# Exploring mutations in a nanobody against an RHS repeat protein

The target is an RHS repeat domain-containing protein from Photorhabdus caribbeanensis.

Target sequence: WVGSHRFVYDRAGRMQEKQFLAEGCRLALTKYRWNSQNQLTGLITPDGIPWEYRYDAFGRRTEKRCIPSGKRTTYLWDGDVPAEIREYQHGRLKMIRHLVFDGWELIAQQTQQFTLN

Starting nanobody, numbered sequentially along the chain: QVQLVESGGGLVQAGGSLRLSCAASGRTSSLKGMGWFRQAPGKEREIVGAIDLEDGEPYYADSVRGRVTISRDYAQNTVYLQMNSLKPEDTAVYYCAAAEIDTLPNPGFLGAYNYWGQGTQVTVSS

This is the structural model for those sequences.
């Protein structure tokens, strides 16, 4: 344990599990899955909610999703910075966020939000 | 507008522990990520760790991996940084930061964070 936390690692030293026990609370367990390229591919929250992540050939995250909730986020990259983030609910587009960077500084953003598809 | 208030900084002996807190108030429903950064004198501000506010995914910088833990209190919009086995090189001003976009694809990318706290001093004596 480190403070109120315990960590379990796989053979490659990647975190597989985080356990948290606070005074007056039940044990909170987060589980992690990794691919052979040391990228996080799965996460299960303490509430048992699964999340999945995908990457492009350059190792940049292109998608995260939670199948039970229908939430899905996609990332479009311009080099090393995200240019567009889209959010979906049950396959329907809910939000587009356009990002403009000057180098590594975010200098403008525009958000378009949808209630129905 | 979001306001961030850090607390928990102070003087601690090497090997000791501190727990930093960052309370977010205002229009916090727009937030997608929160993180902790630190800046020592003469150095650039660097990430310590970050957490995604939607899925709870954490990130820890290599310099602190295994010694820190980020957690959140869902009821109070508070993010904590538990620091253990503190070293004199951890001495810095620690800043809480928050973003309205997902940060975990690039958690150390300072330009993604829209809101910053005023900082809290952590001093680790030998």
């Amino acid at each position: 344990w480190v403070g109120s936390h315990r960590f379990v690692y796989d053979r490659a030293g990647r975190m597989q599990e985080k356990q948290f026990l606070a005074e007056g609370c039940r044990l909170a367990l987060t589980k992690y899955r990794w691919n052979s390229q040391n990228q996080l591919t799965g996460l299960i929250t303490p509430d048992g909610i699964p999340w999945e992540y995908r990457y492009d050939a350059f190792g940049r995250r292109t998608e995260k999703r939670c199948i039970p909730s229908g939430k899905r986020t996609t990332y479009l990259w311009d080099g090393d910075v995200p240019a567009e983030i889209r959010e979906y609910q049950h396959g329907r587009l809910k939000m587009i966020r356009h990002l403009v960077f000057d180098g590594w500084e975010l200098i403008a953003q525009q958000t378009q939000q949808f209630t129905l598809n | 507008q979001v306001q961030l208030v850090e607390s928990g900084g102070g003087l601690v002996q090497a090997g000791g522990s501190l727990r930093l807190s960052c309370a977010a108030s205002g229009r916090t429903s727009s937030l997608k990520g929160m993180g902790w950064f630190r800046q020592a004198p003469g150095k650039e501000r660097e990430i310590v760790g970050a957490i995604d506010l939607e899925d709870g995914e954490p990130y820890y910088a290599d310099s602190v991996r295994g010694r820190v833990t980020i957690s959140r209190d869902y009821a109070q919009n508070t993010v904590y940084l538990q620091m253990n086995s503190l070293k004199p090189e951890d001495t810095a001003v620690y800043y809480c930061a928050a973003a309205e976009i997902d940060t975990l694809p690039n958690p150390g990318f300072l330009g993604a964070y829209n809101y910053w706290g005023q900082g809290t001093q952590v001093t680790v004596s030998s």

All structures and binding effects described here are computed predictions, not laboratory measurements.

## Step 1: Methionine at 52

Methionine in place of Asp52, in the nanobody's CDR2, leaves predicted binding about the same. The aspartate forms a salt bridge with target Lys64, while methionine finds no steady partner, so this bridge appears dispensable. The starting design remains the parent sequence, on which the next mutation is made.

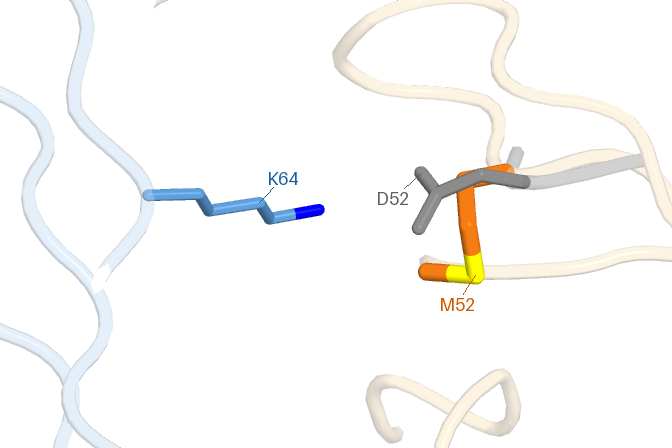
Methionine (orange) in place of Asp52 (gray), with target Lys64 (blue). The close-ups each come from a single predicted structure, whose polar contacts are dashed; the text goes by what most predictions agree on, which may be fewer bonds.

## Step 2: Proline at 52

With proline in place of Asp52, the nanobody is predicted to bind more weakly, and the mutation is dropped. No reliable bound arrangement emerges. Since methionine gives up the Lys64 bridge harmlessly, proline's constraint on the loop backbone is the likelier cause.

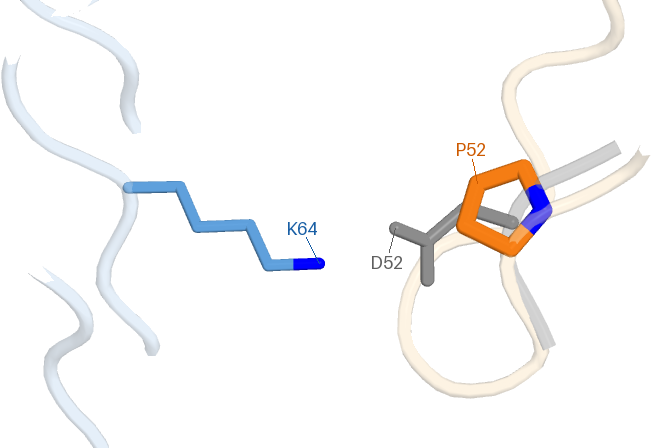
Proline in place of Asp52, with target Lys64.

## Step 3: Lysine at 55

Lysine in place of Asp55, also in CDR2, is predicted to impair binding severely. The aspartate lies against target Trp51, hydrogen-bonds to Tyr53 and pairs with Lys64, whereas the mutant cannot be placed with confidence. A long, positive side chain probably sits badly beside Lys64. Asp55 stays.

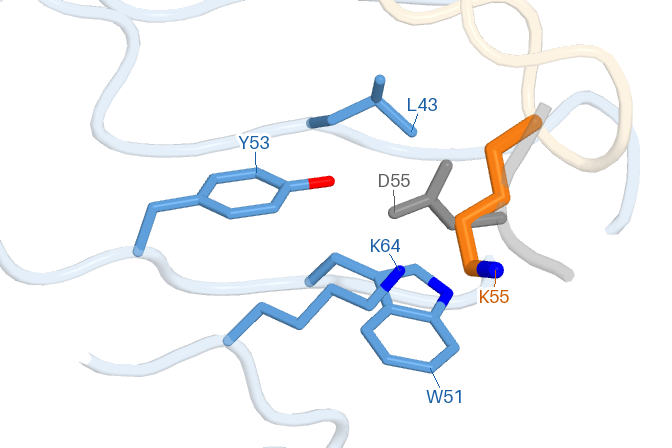
Lysine in place of Asp55, with target Leu43, Trp51, Tyr53 and Lys64.

## Step 4: Serines at 57 and 105

Serines in place of Glu57 in CDR2 and Pro105 in CDR3 are together predicted to impair binding. In the parent sequence, Glu57 touches target Leu40 and Leu43 and pairs with Arg61, while Pro105 rests on target Tyr75 and Trp77. Serine may offer too little surface, but the mutant's placement is uncertain and neither mutation can be singled out. Both are discarded.

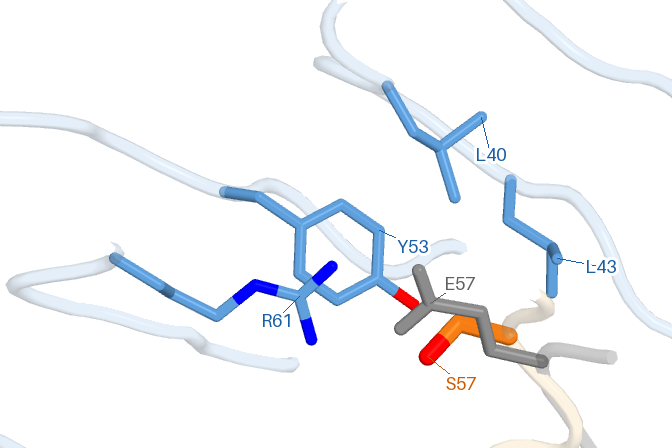
Serine in place of Glu57, with target Leu40, Leu43, Tyr53 and Arg61.

## Step 5: Phenylalanine at 106

With phenylalanine in place of Asn106 in CDR3, the nanobody is predicted to bind more tightly. A hydrogen bond to the backbone of target Asp80 gives way to packing against Pro82 and Ile85. Covering this nonpolar patch seems worth more than the polar contact, and Phe106 joins the parent sequence.

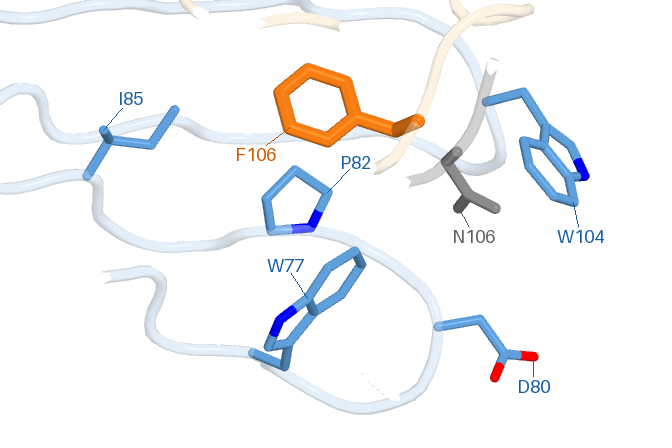
Phenylalanine in place of Asn106, with target Asp80, Pro82 and Ile85.

## Step 6: Tryptophan at 57

Tryptophan in place of Glu57 is predicted to impair binding and is not kept. The ring retains contact with target Leu40 and reaches Tyr32, Trp34 and Leu43, but the salt bridge to Arg61 disappears. Here, broader packing apparently fails to repay a lost charge pair.

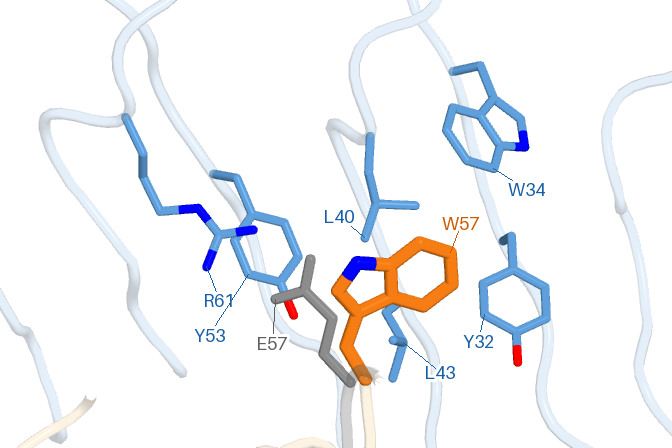
Tryptophan in place of Glu57, with target Tyr32, Trp34, Leu40, Leu43 and Arg61.

## Step 7: Phenylalanine at 101

Phenylalanine in place of Ile101 in CDR3 makes little difference to predicted binding. The side chain still lies along target Arg97 and trades Leu99 for Ile85, while nanobody Pro105 loses touch with target Arg61. The exchange looks roughly even, and the parent sequence stands.

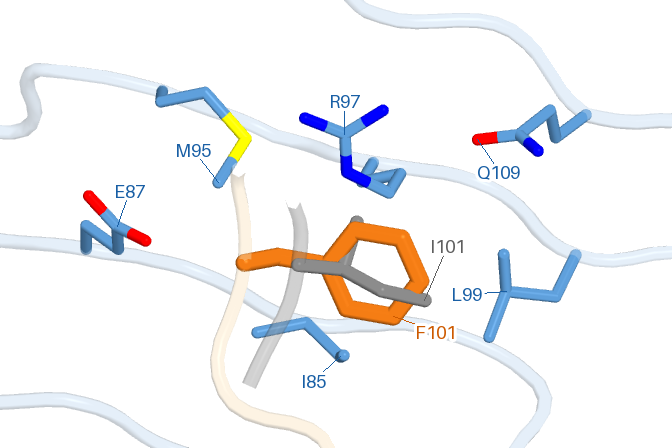
Phenylalanine in place of Ile101, with target Ile85, Arg97 and Leu99.

## Step 8: Leucine at 102, valine at 109

Leucine in place of Asp102 and valine in place of Phe109, both in CDR3, leave predicted binding essentially unchanged. Leucine loses the aspartate's salt bridge to target Lys64 and hydrogen bond to Tyr75. Valine only grazes target Phe101 and Trp104, where the ring sat against both, plus Val81 and Pro82. Nanobody Glu100 also loses its backbone hydrogen bond to target Arg97. The contacts do not explain why these losses cost so little. Neither mutation is adopted.

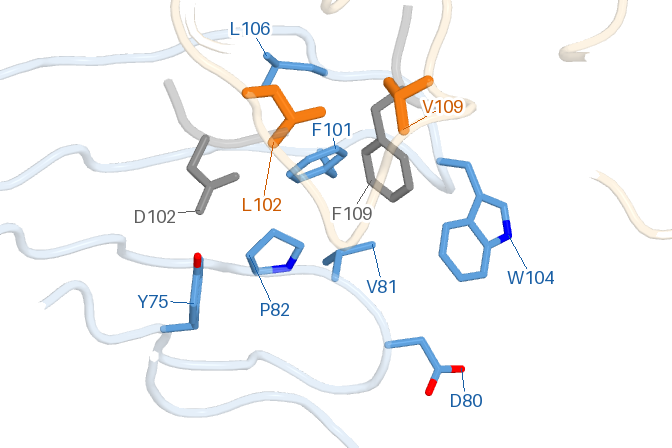
Leucine in place of Asp102 and valine in place of Phe109, with target Tyr75, Val81, Phe101 and Trp104.

## Step 9: Glutamine at 55, isoleucine at 111

With glutamine in place of Asp55 and isoleucine in place of CDR3's Gly111, the nanobody is predicted to bind much more weakly. Glutamine keeps target Trp51 and Tyr53, adds Leu43 and loses the Lys64 bridge. Isoleucine settles against target Leu106, which glycine hardly reaches. Either larger residue might strain its loop, but the contacts show no clear cause. Both are dropped.

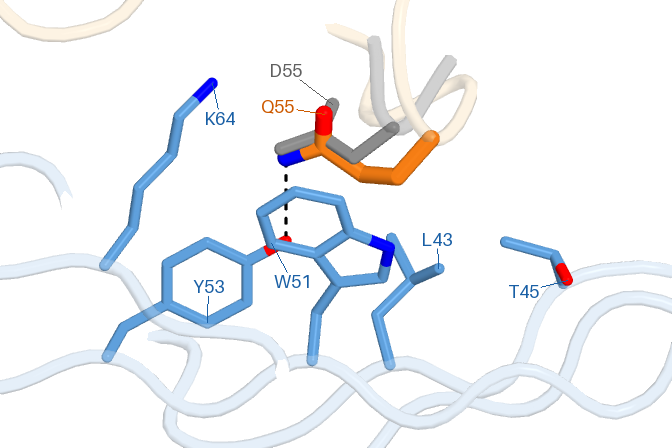
Glutamine in place of Asp55, with target Leu43, Trp51, Tyr53 and Lys64.

## Step 10: Lysine at 55, with Phe106 present

Lysine in place of Asp55, now on the parent sequence carrying Phe106, is again predicted to impair binding greatly and is rejected. No dependable complex emerges, so the added CDR3 packing apparently cannot offset disrupting the contacts with target Trp51, Tyr53 and Lys64.

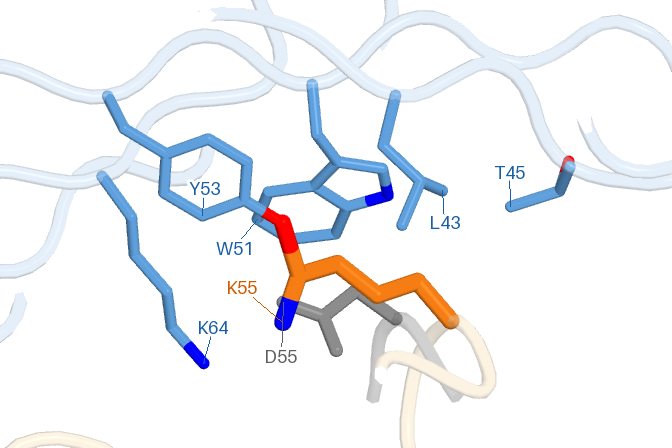
Lysine in place of Asp55, with target Trp51, Tyr53 and Lys64.

## Step 11: Phenylalanine at 101, aspartate at 105

Combining phenylalanine in place of Ile101 with aspartate in place of Pro105 is predicted to impair binding sharply. The phenylalanine adds contacts with target Ile85 and Leu106, but position 105 loses target Tyr75. Nanobody Glu54, Phe106 and Phe109 also lose target Lys71, Ile85 and Pro82, respectively. Because the phenylalanine alone is neutral in step 7, suspicion falls on replacing the rigid proline, or on the combination. Neither is kept.

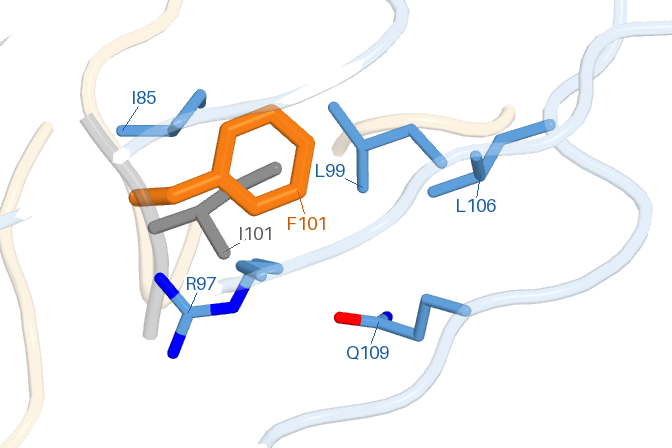
Phenylalanine in place of Ile101, with target Ile85, Arg97, Leu99 and Leu106.

## Step 12: Asparagine at 55

Asparagine in place of Asp55 is predicted to improve binding. It gives up the bridge to target Lys64 but preserves the Trp51 packing and Tyr53 hydrogen bond, and adds Leu43. Nanobody Glu57 gains packing against target Leu43 and Tyr53, with a hydrogen bond to the latter. Compact shape and hydrogen bonding thus seem to matter more at 55 than negative charge. Asn55 enters the parent sequence.

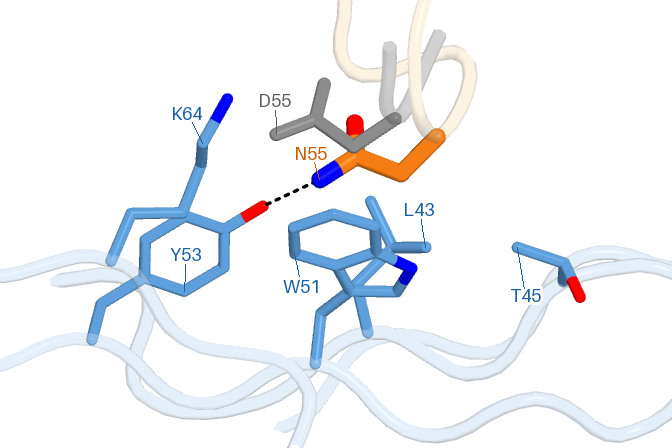
Asparagine in place of Asp55, with target Leu43, Trp51, Tyr53 and Lys64.

## Step 13: Lysine at 105

A nanobody with lysine in place of Pro105 is predicted to bind more weakly. Lysine still touches target Arg61 and Trp77, but loses Tyr75 and brings a positive charge close to the arginine. Repulsion may contribute, although the opposite charge in step 11 also loses Tyr75, suggesting that proline's shape matters. Pro105 stays.

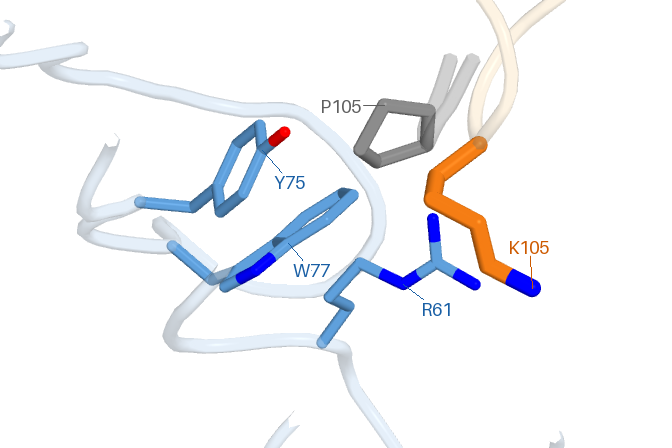
Lysine in place of Pro105, with target Arg61, Tyr75 and Trp77.

## Step 14: Lysine at 111, aspartate at 114

Two CDR3 mutations, lysine in place of Gly111 and aspartate in place of Asn114, are jointly predicted to improve binding. Where glycine only brushes the target, lysine lies against Leu106 and makes a backbone hydrogen bond to Gln109. Position 114, previously without a steady partner, forms a salt bridge with target Arg97. Nanobody Ile101 meanwhile trades target Ile85 for Met95. Either mutation could supply the gain, and both pass into the parent sequence.

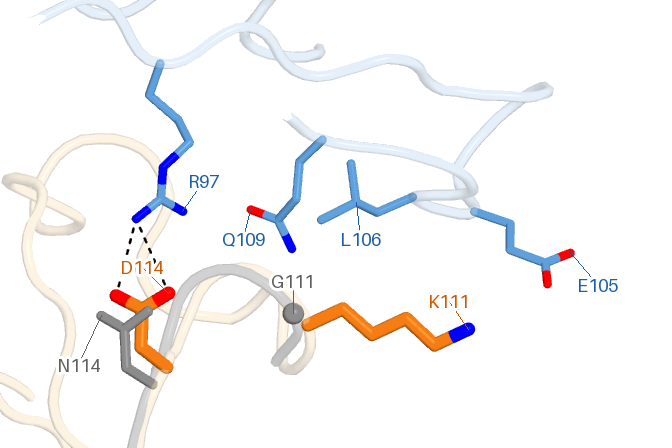
Lysine in place of Gly111 and aspartate in place of Asn114, with target Arg97, Leu106 and Gln109.

## Step 15: Glutamate at 52, arginine at 56

With glutamate in place of Asp52 and arginine in place of Gly56, both in CDR2, the nanobody is predicted to bind far more weakly. Glu52 keeps the bridge to target Lys64, but nanobody Glu54 loses its own while gaining packing against target Lys71. Arginine merely skims target Tyr32 and Pro46, much as glycine skims Lys18 and Tyr32. The longer side chains may rearrange the loop, though their effects cannot be separated. Both are discarded.

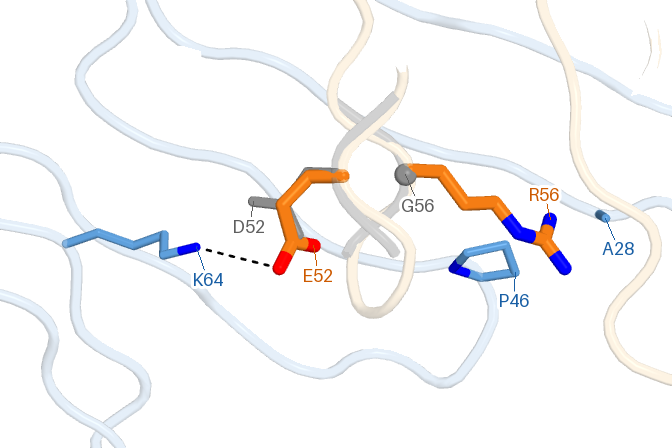
Glutamate in place of Asp52 and arginine in place of Gly56, with target Ala28, Pro46 and Lys64.

## Step 16: Leucine at 55

Leucine in place of Asn55 is predicted to impair binding greatly. It fits against target Leu43, Trp51 and Lys64 but cannot hydrogen-bond to Tyr53, and nanobody Glu57 loses its packing against target Leu43 and Tyr53. As the two residues are similar in shape, the missing polar group is a plausible cause. Asn55 is retained.

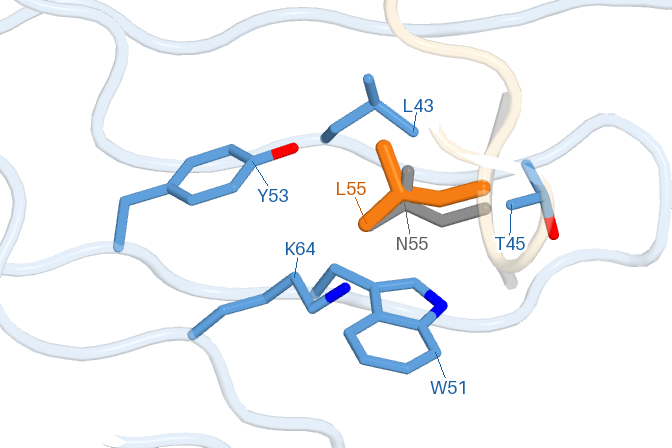
Leucine in place of Asn55, with target Leu43, Trp51, Tyr53 and Lys64.

## What the predictions favor for this target

The best design is the parent sequence from step 14, carrying Asn55, Phe106, Lys111 and Asp114. It is predicted to bind far more tightly than the starting nanobody, with a confidently modelled interface.

Final sequence: QVQLVESGGGLVQAGGSLRLSCAASGRTSSLKGMGWFRQAPGKEREIVGAIDLENGEPYYADSVRGRVTISRDYAQNTVYLQMNSLKPEDTAVYYCAAAEIDTLPFPGFLKAYDYWGQGTQVTVSS

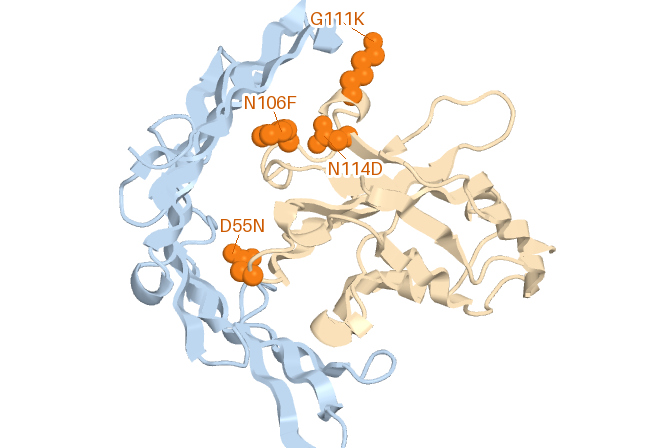
The final complex, with the target pale blue, the nanobody pale orange and the mutated side chains as orange spheres.

In CDR2, the predictions favor a compact polar residue at 55, preferably asparagine, to meet target Trp51 and Tyr53, and glutamate at 57 to pair with target Arg61. Nanobody Glu54 bridges to target Lys64 and Lys71, and CDR1's Lys32 to target Glu87, though neither position is varied.

In CDR3, they favor proline at 105 against target Tyr75 and Trp77, and an aromatic ring at 106 over target Pro82 and Ile85. Lysine at 111 and aspartate at 114 are favored as a pair, reaching target Leu106, Gln109 and Arg97. Nanobody positions 101, 102 and 109 tolerate certain nonpolar replacements, without gain.

The predictions argue against proline at 52, lysine or leucine at 55, tryptophan at 57 and lysine at 105, as well as the paired mutations of steps 4, 9, 11 and 15. Overall, they favor added nonpolar surface at 106 while keeping the polar contacts of 55 and 57 intact.